# Fitting an antibody Fv to nitrogen regulatory protein P-II

An arginine near the end of a helix stood out at this site on nitrogen regulatory protein P-II from Pseudomonadota. Its long side chain offered both a carbon stem to lean against and a charged tip to pair with, and both chains of the starting antibody Fv reached for it. Every structure and binding outcome described here was computed, and none was measured.

Target sequence: MNTGAPLTKVLVIICEEALEPLLSRDIVACGAKGYSVATVRGRGHRGVRDAQWLLSSNVRFEILCTPEEAQSIAEQVRGKYERNFGLVLFCMDASTLDGI

Starting design: VH: EVQLQQSGTVLARPGASVKMSCKASGYTFTNDFAHWVKQRPGQGLEWIGTILLEEGVMSYNQKFKGKAKLTAVTSASTAYMEVSSLTNEDSAVYYCTRPDLDGGKETVYWGQGTSVTVSS VL: DVLMTQTPLSLPVSLGDQASISCRSSQSYLFSDASDAIEWYLQKPGQSPKLLIYKLSNRASGVPDRFSGSGSGTDFTLKISRVEAEDLGVYYCFQYFMGSTFGGGTKLEIK

Modelled complex:
């Protein structure tokens, strides 16, 4: 166990709302220390003309983690769900807020 | 060897419902997803939806919400699809399909299809 | 919903020819600069579809190396370097990055 490793990543997962209970369970099983979830809407570019809002409800997970945890969680979640459900995954950098 | 056995041909009247089955054999069920695909005569493939058998979590093509209903019996390794309020437009072959994402096999299994004919 | 437009609808070839089939999506990924959620299937007459290519460019188990997939953004291509008689049938592209959608199909047939 690497208890001293800095939490320098936020792994973001956007998925269908129906997956929320399953991803919550799987993220914790992969070793995540915590996460937040929000309902989101977004749009993609439709050809060269139009953009539309997504019609189905989506949720956005944000997981503060180490770089190693981000990689491991992403691989497990993609491997299990990506082919069967729509997913968007990416990472953001995070800094520790010392003295706050 | 993995095999997906689908239920037999259905002849139905307009307005009826049909429930078809897809049973998997030769498969270890840790993450068992079943997808359903429609193919009208002489036409292409159209994705209907998916179900994770163990958890019963579903995702549908918006076009088929209210038309198709996916269920499963995990202990019998069987996925079901019910198509309701049948019209001639529902006459098709319906495939079940199972992606194999485990162990690096990287293949997708398909059932033999269930032919549904709706006639007045 | 993402539309997948395949061209051509019919592709007559001689055995041994190279064949190229295009698929274009109506949308790109929201948060990715590369799309790898693309599959290609072959359906021979009277048979269920079979997977050829997954994750854009990887050949499925048992698929000969004359099949290759490529693409980026909204434009995707399946190539067959030397067509054999067993390759005849209807080819479908499939996306799963925003919903799940098949292309309309391309019939590969002998001249």

Numbering runs sequentially along each chain. Binder residues carry a VH or VL label, and unlabelled residues belong to the target.

That arginine was Arg83. At the start, VH Pro99, VH Leu101 and VL Tyr96 lay against it, while VL Glu39 supplied a salt bridge and VL Tyr41 a hydrogen bond. Next door, VH Phe33 met Tyr81, Asn84 and Phe85. Farther out, VH Glu55 paired with Arg25, and VL Phe31 covered Ile14, Val88 and Phe90. A script chose the changes, building each mutant on the best design so far.

## VL Asp36Gly + VL Phe94Trp

Predicted binding was weaker with VL Asp36Gly + VL Phe94Trp, and the starting design stayed. VL position 36, in CDR-L1, had no lasting target contact before or after. In CDR-L3, VL Phe94 had grazed Arg83, and the tryptophan lost even that.

The Fv shifted, gaining a salt bridge from VL Lys55 to Glu82 but pulling VH Thr50 and VH Val57 off Phe85 and breaking the hydrogen bond from VH Ser59 to Glu16. Either a looser loop or a bulkier ring could have caused the move.

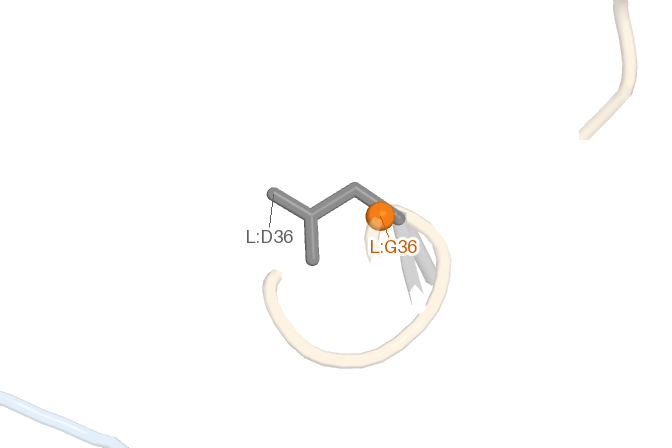
VL Asp36Gly, with the old binder laid onto the new pose, the old side chain gray and the new one orange; target residues, blue in close-ups, are too distant to appear here. Each close-up shows one of several predicted models, with close polar atoms joined by dashes; only those that persist from model to model count as bonds in the text.

## VH Leu52Met + VL Tyr96Gly

VH Leu52Met + VL Tyr96Gly made a far poorer predicted binder and was discarded. VH Leu52 in CDR-H2 had only brushed Leu22, whereas VL Tyr96 in CDR-L3 had rested on Glu82 and Arg83. The mutant could not be placed reliably on the target. Losing the tyrosine ring seemed the likelier cause, although the changes were not separated.

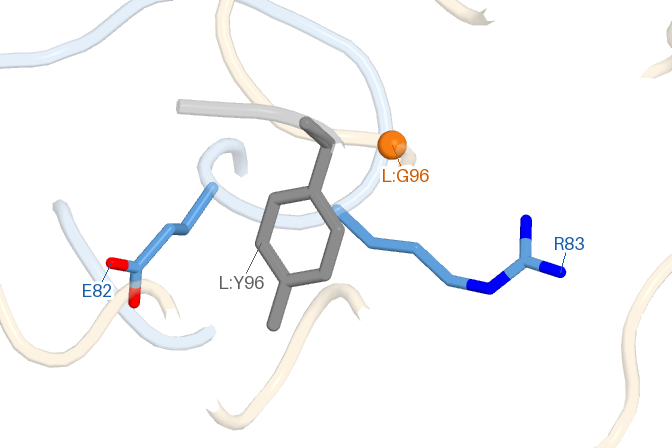
VL Tyr96Gly beside target Glu82 and Arg83.

## VH Leu101Ile + VL Leu30Val

Predicted affinity hardly moved with VH Leu101Ile + VL Leu30Val, so neither change was kept. In CDR-H3, the isoleucine gave up the leucine's contact with Arg83, and in CDR-L1 the shorter valine only skimmed Arg43. The pose adjusted and brought VH Asp102 against Gly79, which may have offset those losses.

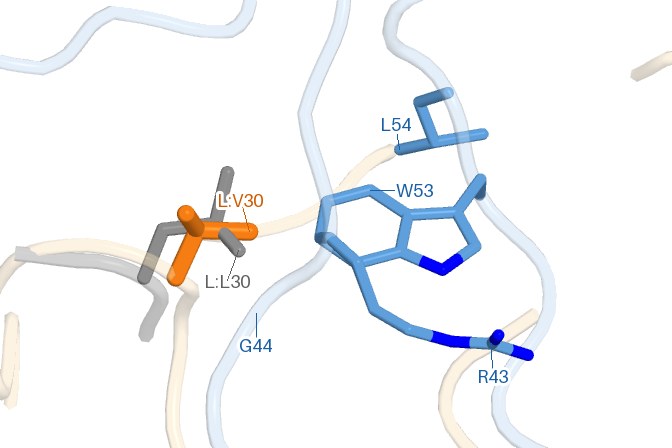
VL Leu30Val with target Arg43, Gly44, Trp53 and Leu54.

## VH Leu52Tyr

The modelled interface improved with VH Leu52Tyr, and this mutant became the best design so far. Where leucine had scarcely reached Leu22, tyrosine settled against both Leu22 and Lys80. The longer, flat side chain probably filled a gap between these helical residues. Lysine suits such packing because its charge sits at the end of a long hydrocarbon chain.

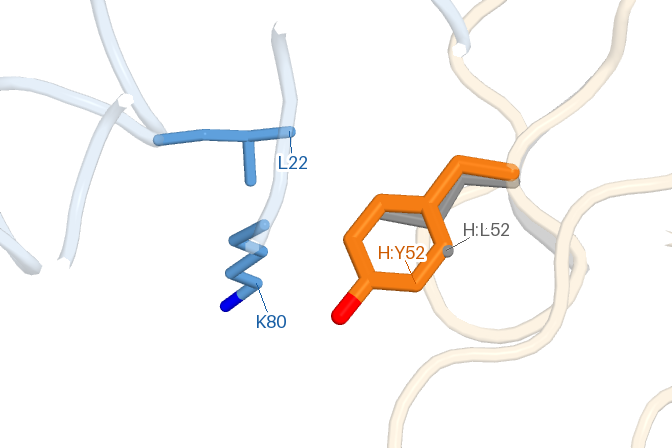
VH Leu52Tyr with target Leu22 and Lys80.

## VH His35Gly

VH His35Gly left predicted binding about the same and was not carried forward. The CDR-H1 histidine had touched Asn84 and hydrogen-bonded to it, and glycine did neither. However, VH Thr50 left Phe85 and formed its own hydrogen bond to Asn84. A polar neighbor stepping in may explain why removing a whole side chain cost so little.

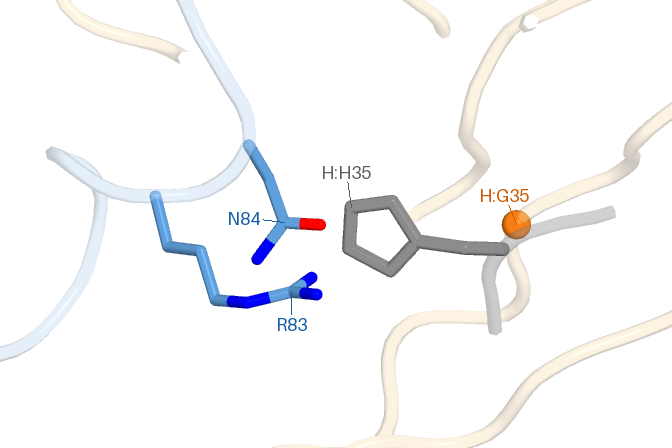
VH His35Gly near target Arg83 and Asn84.

## VH Glu106Gln + VL Tyr96Asn

Predicted affinity decreased with VH Glu106Gln + VL Tyr96Asn, and the pair was dropped. In the best design so far, VH Glu106 in CDR-H3 formed a salt bridge with Arg83, but neutral glutamine made no lasting contact. VL Asn96 still touched Arg83, though it lost the tyrosine's reach to Glu82. The missing charge, the smaller packing surface or both could have been responsible.

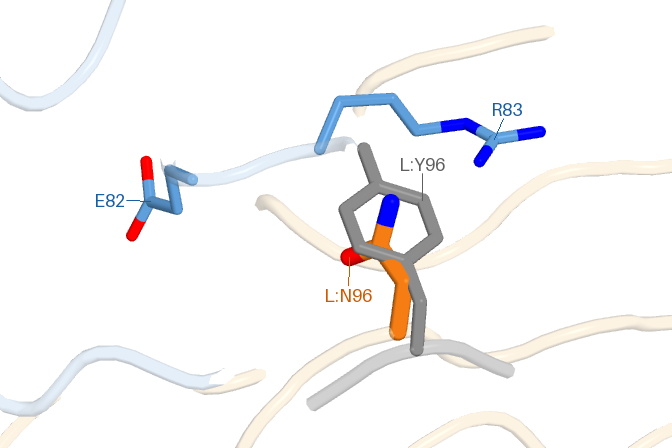
VL Tyr96Asn beside target Glu82 and Arg83.

## VH Thr50Ile + VL Gly99Tyr

The mutant carrying VH Thr50Ile + VL Gly99Tyr was a comparable predicted binder and was set aside. In CDR-H2, isoleucine kept the threonine's contact with Phe85 and added Asn84. In CDR-L3, tyrosine lay against Gln52, which glycine had hardly reached, and neighboring binder residues picked up Val88 and Gly86. The contacts did not explain why this extra packing brought no gain.

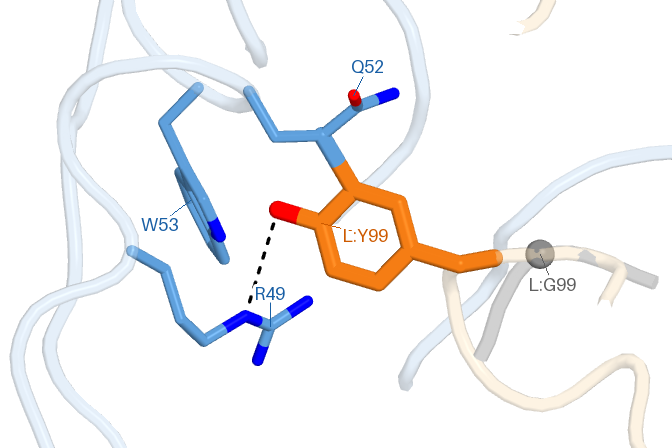
VL Gly99Tyr with target Arg49, Gln52 and Trp53.

## VH Tyr52Val + VH Pro99Tyr

With VH Tyr52Val + VH Pro99Tyr, the modelled interface deteriorated sharply, and the mutant was rejected. No dependable pose emerged. Valine was probably too short to span Leu22 and Lys80 as tyrosine had, while a large ring replacing the compact CDR-H3 proline may have crowded Arg83 or reshaped the loop. Neither change could be blamed alone.

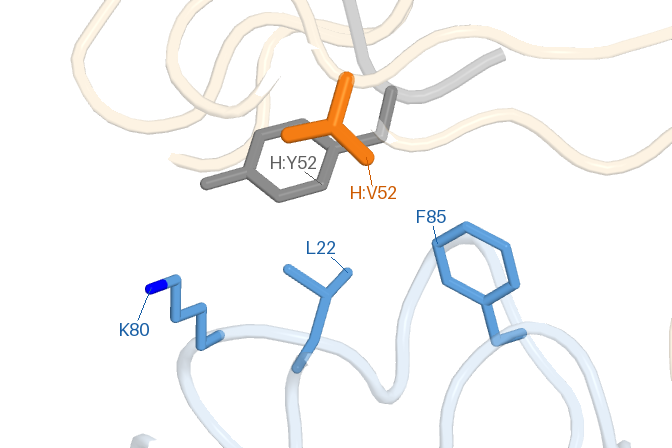
VH Tyr52Val with target Leu22, Lys80 and Phe85.

## VH Tyr52Asp + VL Phe31Asn

VH Tyr52Asp + VL Phe31Asn was expected to reduce affinity greatly and went no further. The pose shifted, with VH Asp52 keeping Leu22 but losing Lys80 despite their opposite charges. VL Phe31 in CDR-L1 had been covering His45, Val88 and Phe90, and asparagine held none of them. Both changes traded an aromatic ring for a small polar group, plausibly a poor match for these largely nonpolar contacts.

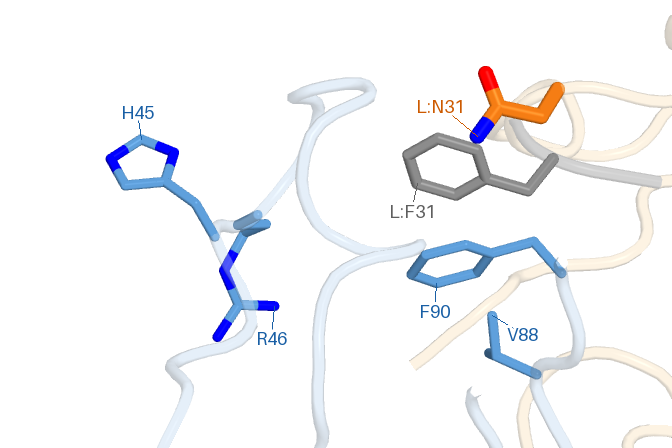
VL Phe31Asn with target His45, Arg46, Val88 and Phe90.

## VH Asn31Tyr + VL Ser100Lys

Predicted binding was stronger with VH Asn31Tyr + VL Ser100Lys, and both changes joined VH Tyr52 in the best design so far. In CDR-H1, the new tyrosine leaned on Lys80, as asparagine had. In CDR-L3, serine had made no lasting contact, but lysine lay along Asn84 and hydrogen-bonded to its backbone. Lysine's length presumably let it reach a carbonyl that serine could not, though this mutant alone could not assign the credit.

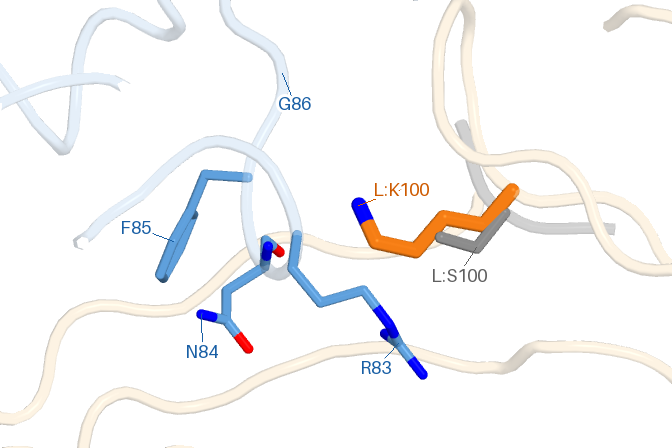
VL Ser100Lys with target Arg83, Asn84, Phe85 and Gly86.

## VH Thr30Lys + VH Tyr31Asn

VH Thr30Lys + VH Tyr31Asn made little difference to predicted affinity, so the best design so far stood. VH position 30 in CDR-H1 stayed clear of the target with either side chain. The restored VH Asn31 still touched Lys80, and VH Tyr52 gained a hydrogen bond to that lysine. This suggested that VL Lys100 had supplied most of the preceding gain, although the accompanying change at VH position 30 left some doubt.

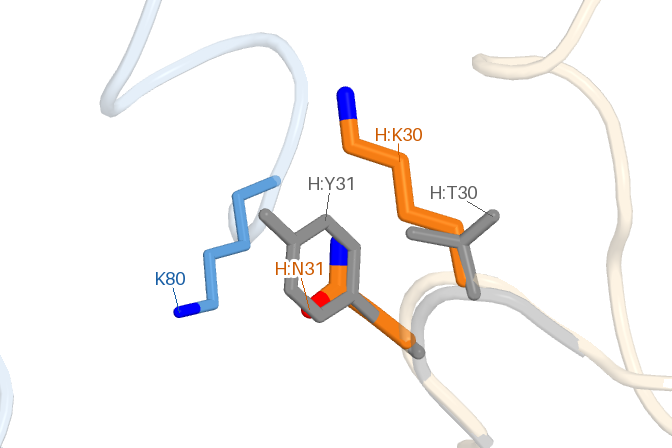
VH Thr30Lys + VH Tyr31Asn near target Lys80.

## VH Tyr52Arg

VH Tyr52Arg gave a poorer predicted binder, and the tyrosine was retained. By now its ring nestled among Leu22, Lys80, Tyr81 and Phe85. Arginine lost that packing and put a positive charge near Arg25 and Lys80, probably adding repulsion. Length alone evidently did not satisfy this position.

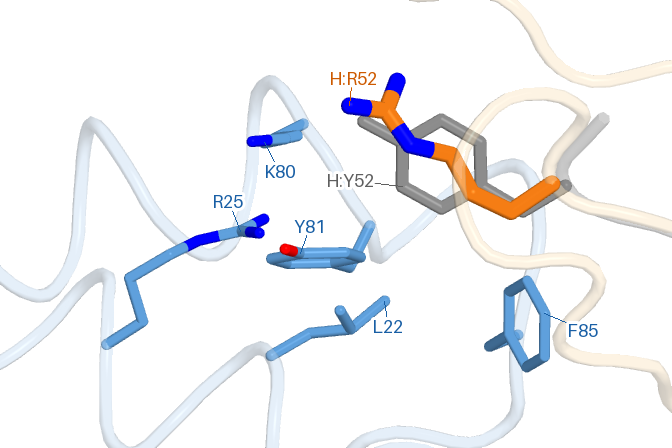
VH Tyr52Arg among target Leu22, Arg25, Lys80, Tyr81 and Phe85.

## VH Phe33Thr + VL Glu39Tyr

Predicted affinity decreased steeply with VH Phe33Thr + VL Glu39Tyr, and neither change survived. The mutant had no trustworthy placement on the target. It lacked both the CDR-H1 ring that had met Tyr81, Asn84 and Phe85 and the CDR-L1 carboxylate that had paired with Arg83. Either loss might have unsettled the center of the interface.

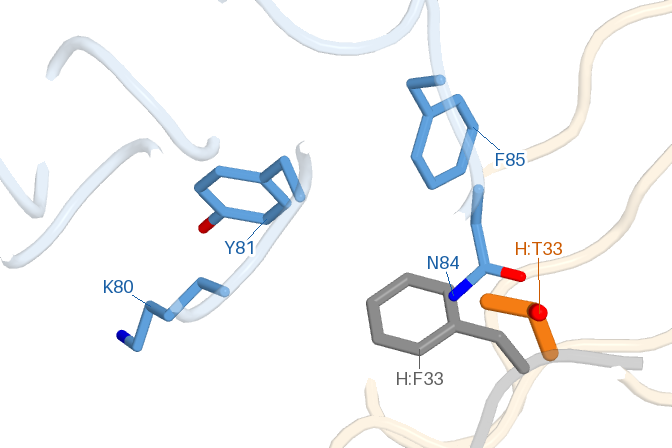
VH Phe33Thr with target Lys80, Tyr81, Asn84 and Phe85.

## VL Tyr29Met

After VL Tyr29Met, predicted binding was essentially unchanged, and the change was not adopted. The CDR-L1 tyrosine had made only glancing contact with the strand residues Leu87, Val88 and Leu89, and methionine made none that persisted. This ring apparently had little to lose at the interface.

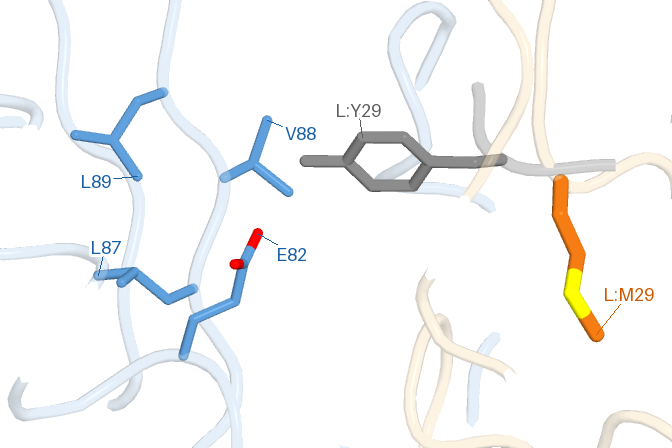
VL Tyr29Met with target Glu82, Leu87, Val88 and Leu89.

## VH Phe33Met

The modelled interface deteriorated severely with VH Phe33Met, so phenylalanine stayed. Methionine kept Asn84 but lost Tyr81 and Phe85. As the Fv shifted, VH Thr50 and VH Val57 also came off Phe85, and new CDR-L1 contacts with Ile14, Gly42 and Leu87 did not compensate. Since methionine is also hydrophobic, this single change suggested that the two target rings called for a flat, rigid partner, a reading consistent with the threonine mutant.

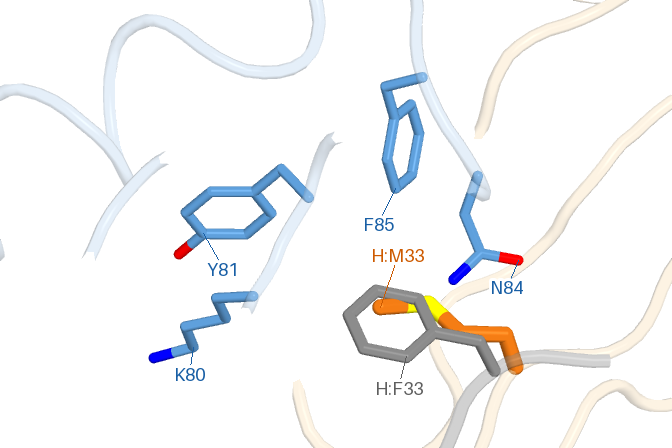
VH Phe33Met with target Lys80, Tyr81, Asn84 and Phe85.

## The resulting design

The best design overall carried VH Asn31Tyr + VH Leu52Tyr + VL Ser100Lys. It was a far better predicted binder than the start, with a confidently modelled interface.

Final design: VH: EVQLQQSGTVLARPGASVKMSCKASGYTFTYDFAHWVKQRPGQGLEWIGTIYLEEGVMSYNQKFKGKAKLTAVTSASTAYMEVSSLTNEDSAVYYCTRPDLDGGKETVYWGQGTSVTVSS VL: DVLMTQTPLSLPVSLGDQASISCRSSQSYLFSDASDAIEWYLQKPGQSPKLLIYKLSNRASGVPDRFSGSGSGTDFTLKISRVEAEDLGVYYCFQYFMGKTFGGGTKLEIK

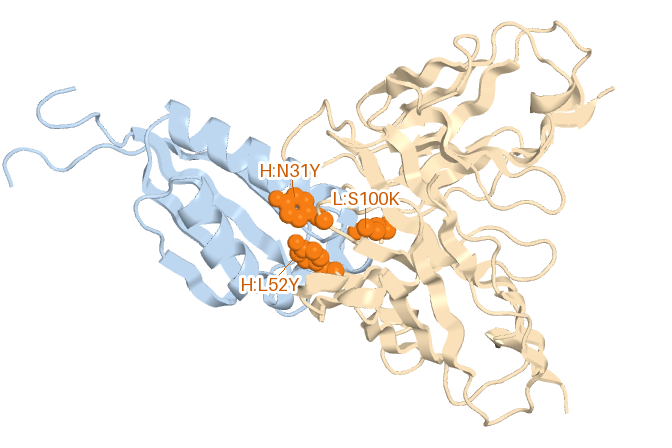
The whole final complex, with the target pale blue, the binder pale orange and the side chains of VH Asn31Tyr + VH Leu52Tyr + VL Ser100Lys as orange spheres.

## What this target wants from a binder

The predictions favored a binder centered on the target stretch from Lys80 to Phe85. The clearest preferences were aromatic: phenylalanine at VH position 33 against Tyr81, Asn84 and Phe85, and tyrosine at VH position 52 spanning Leu22 and Lys80.

Other preferences rested on paired changes and were less certain. Arg83 appeared to want an acidic partner such as VL Glu39, with the ring of VL Tyr96 alongside. The Asn84 backbone suited a long hydrogen-bond donor such as VL Lys100, and Val88 and Phe90 suited a hydrophobic cover such as VL Phe31. By contrast, VH positions 30, 31, 35, 50 and 101 and VL positions 29, 30 and 99 tolerated the replacements tried.

The predictions argued against placing a positive charge beside Arg25 and Lys80, removing acidic partners from Arg83, or exchanging the well-packed rings for small or flexible side chains, even hydrophobic ones.